Variants of a minibinder against an archaeal TusA family protein

The target was an archaeal sulfurtransferase of the TusA family: MSPLLIKTISLNGLKSGSILEVSEDPLMLTLNLLGYHCPVPVYETRKALVGMEKGTTLEVIADDAETKHDIPLLLDRIEARLISIVEDAGEIRFIIEKQ

The starting design was a minibinder of 94 residues: QNPVVIVPLEELIEAMEEQAEILEERFGGMAVIIMEPYEEDGREYVNIYLIQIKENGDVGPYAYRWRHDLETNEVRPFYISQERAREAYDRALQ

The two are predicted to dock like this:
């Protein structure tokens, strides 16, 4: 019954992003995250991207509204580029290129 | 209807650490991860909390609780109020 504090992360507050021009050549994988909530969408998106070849494309389909903010921030932290976000009928579709 | 999530505890912790960094980037302050083991009906579980702490020390609006089943690796989310999140944080600091 003793709680264990695993990690405290102090924030510096700055968002850093860089957009590299990359040719699109979409061999596209699809990650279906409908029904999943924090921390799963960020975790699974990163896991998929880590395993992908550079230059390939990942489609992520989600319905958790937090993903519209969380996934772009994830991509700023790893070597991936957000190509588009399209939301329709409660589903959010991300197109992401592995850098 | 939420799909079943099955994740080993170590991987769940890695996922929560990444989410904590995102929370801090979105909202400032700090995000803390707390693990609280417990037993219910002879089965061992871990409560896992991800709690935003604002710069003034108050619990922020983003607090999450998950239950990890140590036998099956099933992960179940639970609603948690800011009041309950504060209590969990305070227990972890003792």
């Amino acid at each position: 019954m003793s709680p264990l504090l695993i990690k405290t992360i102090s924030l510096n507050g700055l968002k850093s992003g860089s957009i590299l021009e990359v040719s699109e050549d979409p061999l596209m994988l699809t990650l279906n995250l409908l029904g999943y909530h924090c921390p799963v969408p960020v975790y699974e998106t990163r896991k998929a991207l880590v395993g992908m070849e550079k230059g390939t494309t990942l489609e992520v389909i989600a319905d958790d509204a937090e993903t519209k903010h969380d996934i772009p921030l994830l991509l700023d932290r790893i070597e991936a580029r957000l190509i588009s976000i399209v939301e329709d009928a409660g589903e959010i579709r991300f197109i992401i290129e592995k850098q | 209807q939420n799909p079943v999530v099955i994740v080993p505890l170590e991987e769940l912790i890695e996922a929560m650490e990444e989410q904590a960094e995102i929370l801090e980037e979105r909202f400032g302050g700090m995000a803390v991860i707390i693990m609280e083991p417990y037993e219910e009906d002879g089965r061992e579980y871990v409560n896992i909390y991800l709690i935003q702490i604002k710069e003034n020390g108050d619990v922020g609006p983003y607090a999450y609780r998950w239950r990890h089943d140590l036998e099956t690796n099933e992960v179940r989310p639970f609603y948690i109020s800011q009041e309950r999140a504060r209590e969990a944080y305070d227990r972890a600091l003792q």

The site lay mainly across two helical stretches of the target and an adjoining loop. The loop ran from L34 to P39 and led into the helix bearing V40, V42, Y43 and R46. The other helix offered L73 and L74 among the charged E66, D70, D76 and R77. The binder laid its first helix across this surface, with strand residues reaching the loop. All structures and binding effects described here were computed, not measured.

Trial 1 put E18L on the binder, and predicted binding rose far above that of the starting design. In the binder's first helix, E18 had rested against target V42 and R46 and formed a salt bridge with the arginine. Leucine gave up the bridge, kept both neighbours and also reached target L74. The pose shifted, bringing binder E11 into a salt bridge with target K47, though also near the like charge of E44. A nonpolar side chain spanning V42 and L74 was probably worth more here than a charge pair. E18L was carried forward.

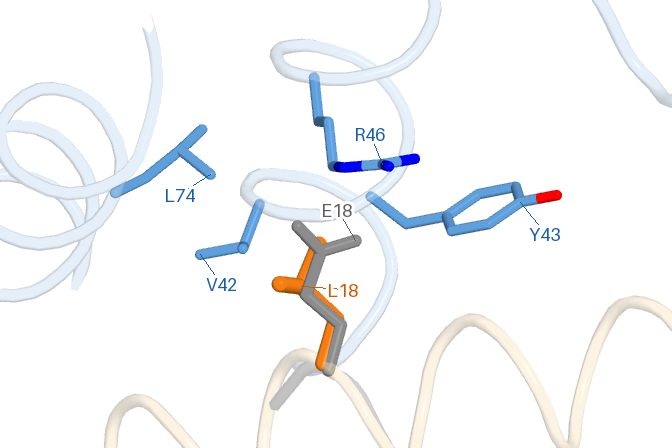
E18L with target V42, Y43, R46 and L74, showing the old side chain in gray, the new one in orange and the target residues in blue. In every panel, a dashed line is a polar contact in that particular model; the text follows the consensus of the predictions, so the two can differ.

Trial 2 combined E11Y and L18N, and the predicted effect was much weaker binding than in the best design so far. The complex could not be modelled reliably, so there were no new contacts to read. Asparagine put a short polar group where leucine had met target V42 and L74, while tyrosine replaced a glutamate that had bonded to target Y43 and K47. Either could have done the damage, and neither was kept.

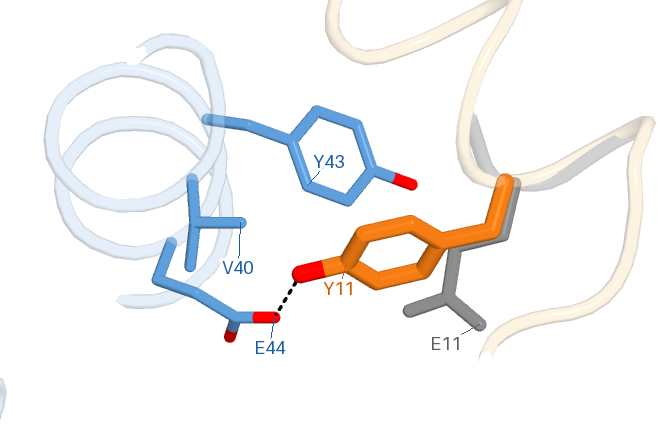
E11Y on the binder, with target V40, Y43 and E44.

In trial 3, the P8D change seemed to help predicted binding. Neither proline nor aspartate at this binder loop position made a lasting contact with the target, so the effect was presumably indirect. As the pose adjusted, binder I6 met target V40 and Y43 and binder Q19 met V42, while binder E11 moved away from target E44. Some packing on target G35 and R77 was lost. Removing proline's backbone constraint may have let the adjoining strand settle differently. P8D joined E18L in the best design so far.

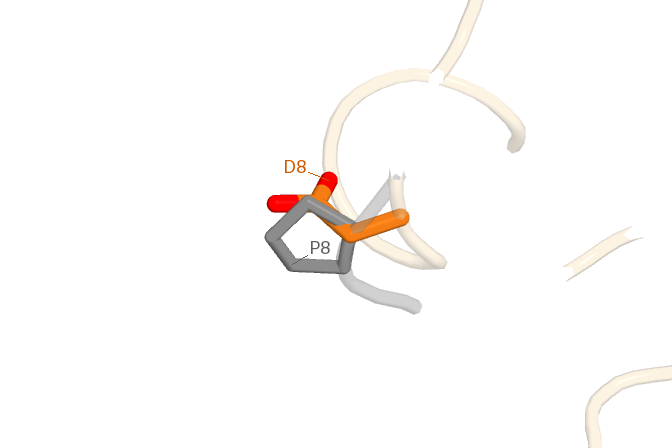
P8D on the binder, with no target residue near enough to be drawn.

Trial 4 paired D8P with I34V, a variant expected to come out behind the best design so far if tested. The restored proline still had no stable partner, and V34, in the binder's second strand, only grazed target L4. The contacts that binder I6 and Q19 had just gained disappeared. That pointed to the reversal at position 8, although I34V may have contributed. Both edits were dropped.

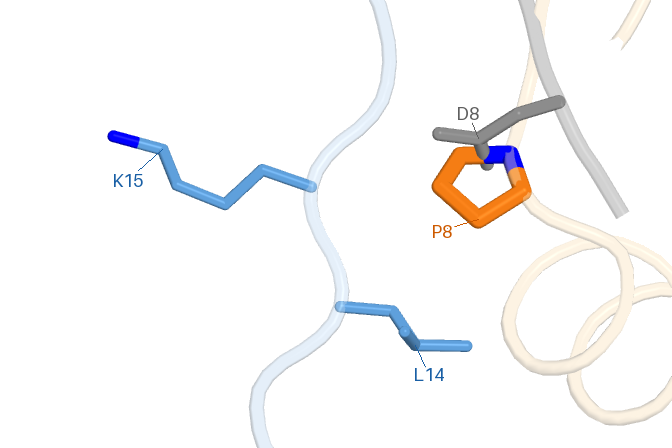
D8P on the binder, with target L14 and K15.

Trial 5 placed A15D on the binder, and computed binding fell sharply against the best design so far. The alanine had sat in the first helix with its methyl group against target P39 and Y43. With aspartate, no dependable pose emerged. A larger, charged group would probably be hard to fit against those rings and costly to strip of water. A15 stayed.

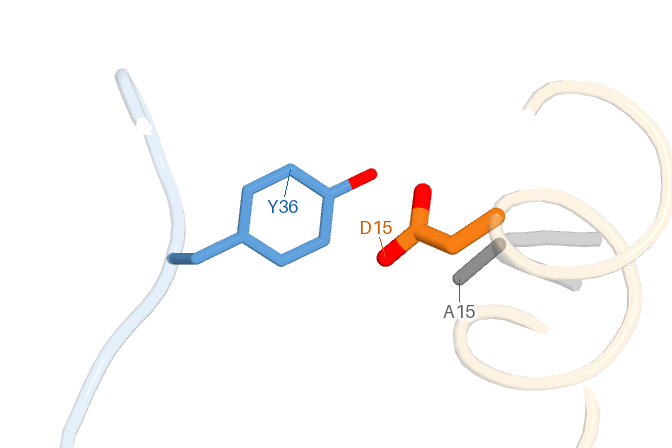
A15D on the binder, with target Y36.

Trial 6 made E17M and I33R, and the expected effect was weaker binding. In the best design so far, neither E17 in the first helix nor I33 in the second strand held a consistent contact with the target, and their replacements made none either. The pose moved, and binder I6 lost target V40 and Y43 while binder Q19 lost V42. The contacts did not reveal which edit caused this, and both were set aside.

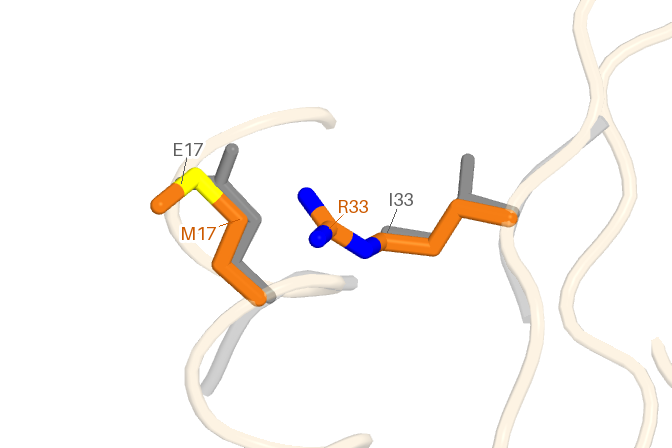
E17M and I33R on the binder, with no target residue close enough to be shown.

In trial 7, E17L alone seemed to hurt predicted binding. Like the glutamate before it, the leucine found no regular partner on the target, and although the pose shifted, the contacts did not explain the decline. The binder kept E17.

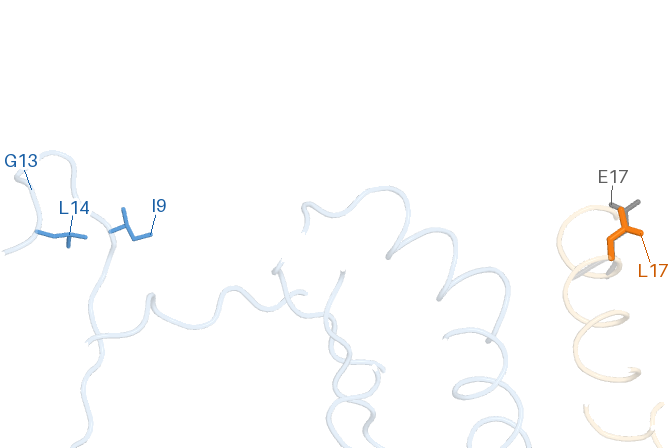
E17L on the binder, with target I9, G13 and L14.

Trial 8 brought V7M together with M16L, and the pair was predicted to come out ahead of the best design so far. In the binder's first strand, V7 had made no sustained contact, whereas the longer methionine reached target Y43. In the helix, L16 lay against target P39 as M16 had. Binder P3 regained target G35 and binder W66 regained C38, while binder I6 left V40 and Y43 and binder E11 lost its hydrogen bond to Y43. Methionine's flexible, sulfur-bearing chain sits well on an aromatic ring and offered a plausible explanation, but neither edit was tried alone. Both were carried forward.

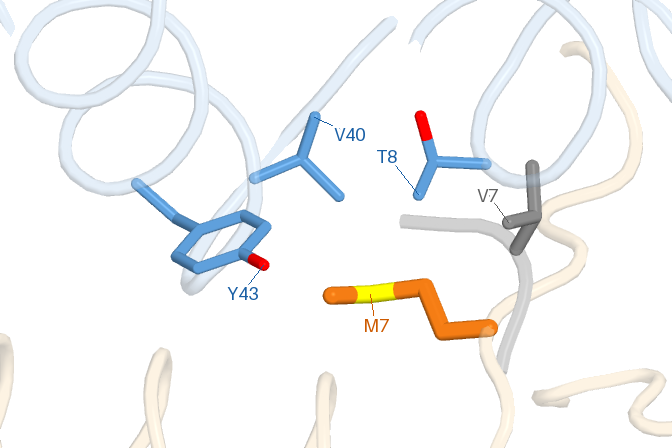
V7M on the binder, with target T8, V40 and Y43.

Trial 9 put A15L and E25D on the binder, and modelled binding dropped far below that of the best design so far. L15 still touched target P39 and Y43. Farther along the helix, the shorter D25 kept the salt bridge to target R77 but no longer reached L73. The binder shifted, so that its V5 left target Y36 and V40, its P3 left G35, and its N2 formed hydrogen bonds to the backbone of target H37 and C38. Taken with A15D, this suggested little room at position 15, though E25D could have shared the blame. Neither edit was retained.

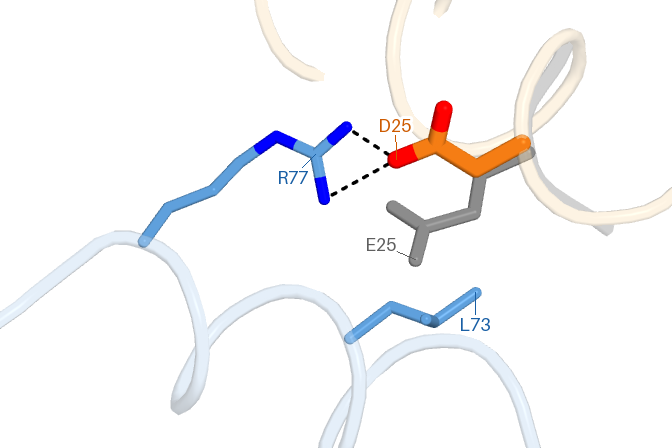
E25D on the binder, with target L73 and R77.

Trial 10 combined E11I and L16V, which were predicted to leave binding neither stronger nor weaker. Binder E11 had by now only brushed target Y43, and isoleucine made fuller contact with it. V16 preserved the contact with target P39, and binder W66 gained a hydrogen bond to the backbone of target C38. Both helix positions apparently accepted these branched nonpolar residues, but the added contacts brought no net predicted gain, and the edits were not kept.

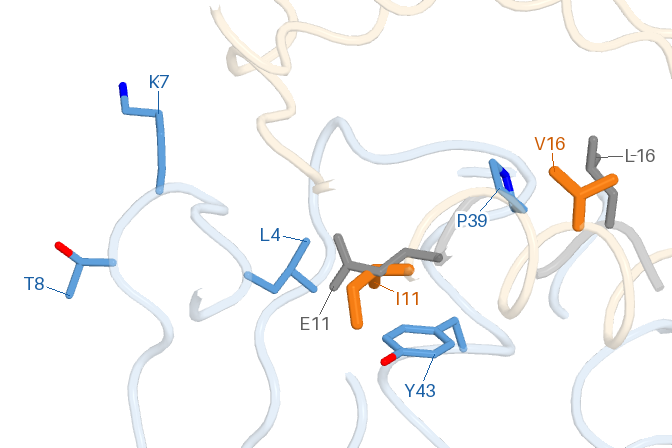
E11I and L16V on the binder, with target L4, K7, T8, P39 and Y43.

In trial 11, the E21N change seemed to do nothing to predicted binding. Asparagine still lay against target R77 but could not form the salt bridge that glutamate had made from this helix position. That bridge apparently contributed little, as is common where water competes for both charges. The best design so far was unchanged.

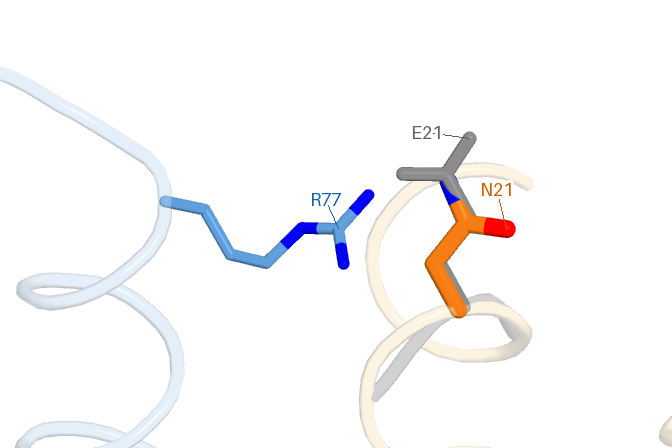
E21N on the binder, with target R77.

Trial 12 introduced P3M and I22Y, and the variant was expected to finish far behind the best design so far. In the binder's opening loop, M3 met the same target residues as proline, G35 and Y36. In the helix, I22 had nestled among target V42, D70, L73 and L74, whereas tyrosine lost D70 and extended to R77. Binder L18 also came off target L74, and binder E25 off L73. The bulky ring may have disturbed the seating of the helix, although its effect was not separated from that of P3M. Both were discarded.

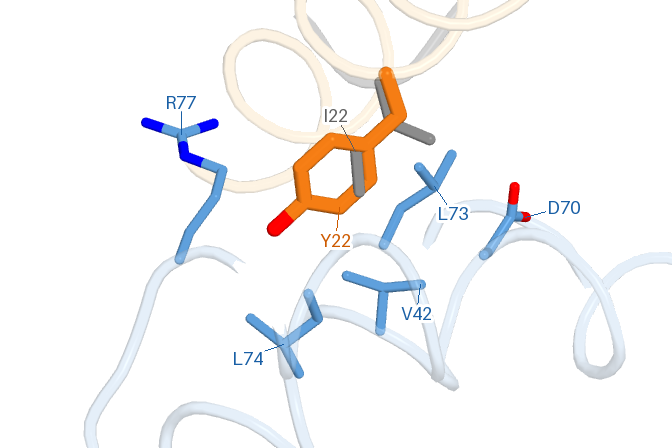
I22Y on the binder, with target V42, D70, L73, L74 and R77.

Trial 13 placed E21Y and Y62K on the binder, and computed binding stayed flat against the best design so far. Y21 leaned on target R77 without a salt bridge, and binder E25 lost its own bridge to that arginine. In the fourth strand, K62 exchanged tyrosine's packing on target E66 for a salt bridge with it. These changes may have cancelled out, or each may have mattered little. Neither edit went forward.

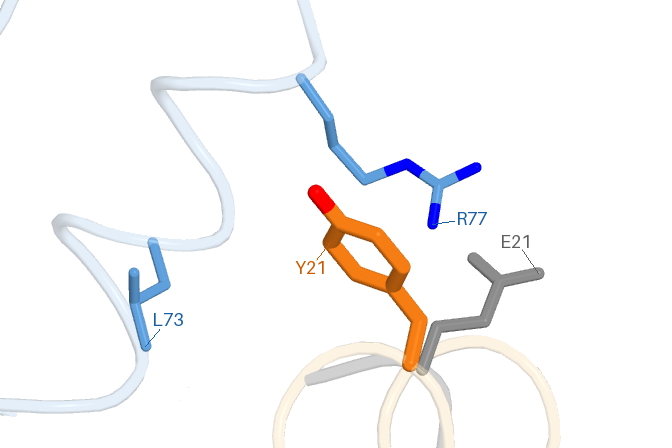
E21Y on the binder, with target L73 and R77.

Trial 14 made I6L and I22R, and the predicted effect was far weaker binding. In the first strand, L6 lost the contact that isoleucine had made with target L11. R22 held none of the contacts of I22, binder L18 came away from target V42 and L74, and the bridge from binder E21 to target R77 broke. A long, charged side chain probably suited this largely nonpolar patch poorly, though I6L may have played a part. The binder kept both isoleucines.

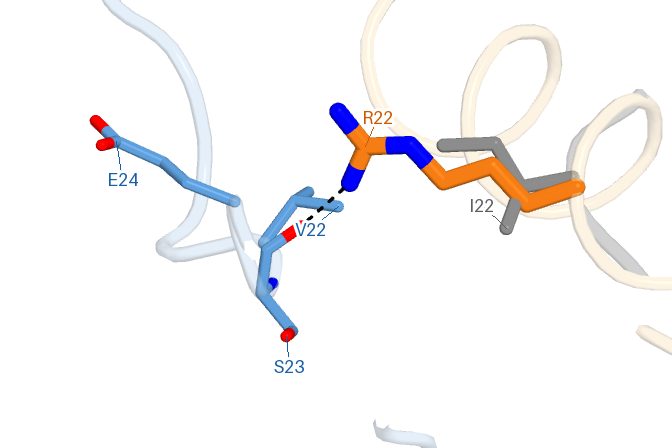
I22R on the binder, with target V22, S23 and E24.

In trial 15, N2R and I6K together seemed to make no difference to modelled binding. Binder N2, in the opening loop, had only skimmed target G35 and H37, binder I6 had touched target L11, and neither replacement settled against the target. The L11 contact thus looked dispensable, which made I22R the likelier cause of the previous trial's decline. These edits were not adopted.

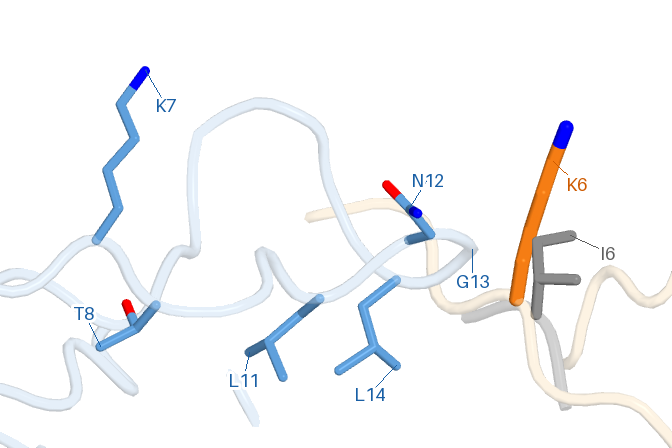
I6K on the binder, with target K7, T8, L11, N12, G13 and L14.

Trial 16 paired V5L with E25K, a variant predicted to come out level with the best design so far. In the first strand, L5 kept target V40 but lost Y36. K25 lost target L73 and put a positive charge near R77 in place of a salt bridge. As the pose shifted, binder E11 regained its hydrogen bond to target Y43 and binder L18 reached R77, while binder I22 lost V42. The gains may have offset the losses, but tolerance of a charge reversal suggested that the bridge from position 25 was not essential. Neither edit was kept.

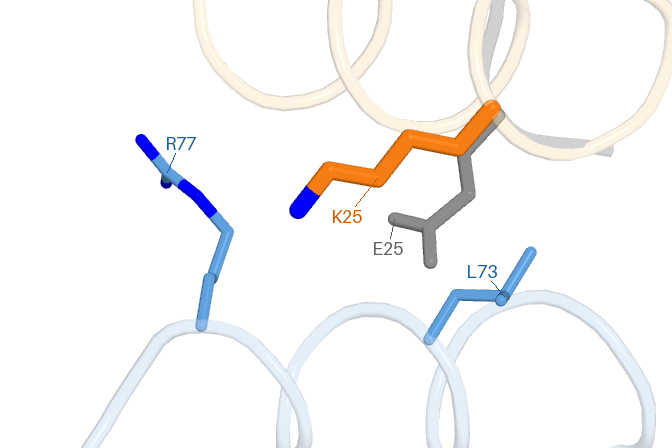
E25K on the binder, with target L73 and R77.

The best design overall was the one from trial 8, which carried V7M, P8D, M16L and E18L. Its interface was modelled with confidence, and its predicted binding was far better than that of the start.

Its sequence was: QNPVVIMDLEELIEALELQAEILEERFGGMAVIIMEPYEEDGREYVNIYLIQIKENGDVGPYAYRWRHDLETNEVRPFYISQERAREAYDRALQ

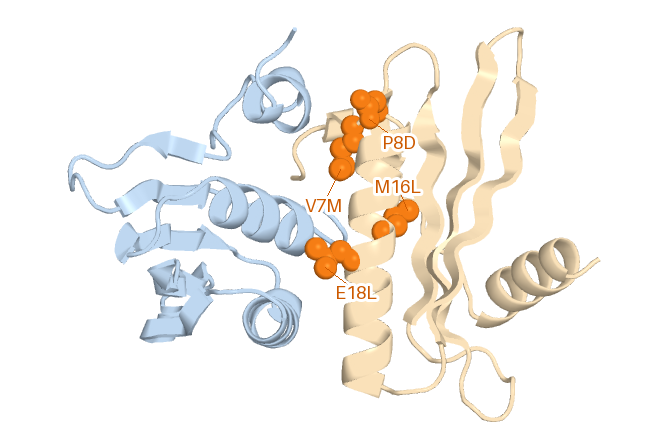
The whole final complex, with the target in pale blue, the binder in pale orange and the side chains that differ from the start as orange spheres.

For this target, the predictions favored a binder helix with a closely fitted nonpolar face. Leucine at position 18, spanning target V42 and L74, gave the clearest gain. Beside it they favored isoleucine at 22 against target V42, L73 and L74, and a small alanine at 15 against target P39 and Y43. Position 16 reached target P39 with any of the nonpolar residues tried, and the best design paired leucine there with methionine at 7 on target Y43. Aspartate was preferred to proline at loop position 8, and glutamate to leucine at 17, without direct contacts to explain either.

Around that core, binder Q19 hydrogen bonded to target D70, binder R26 paired with target E66 and D70, and binder Y64 and W66 covered target C38, but none of these was varied, so their importance remained untested. The salt bridges from binder positions 21 and 25 to target R77 appeared expendable. The predictions argued chiefly against a glutamate at 18 and an aspartate at 15 and, on the less certain evidence of paired edits, against a short polar residue at 18, extra bulk at 15 and a large aromatic or charged side chain at 22.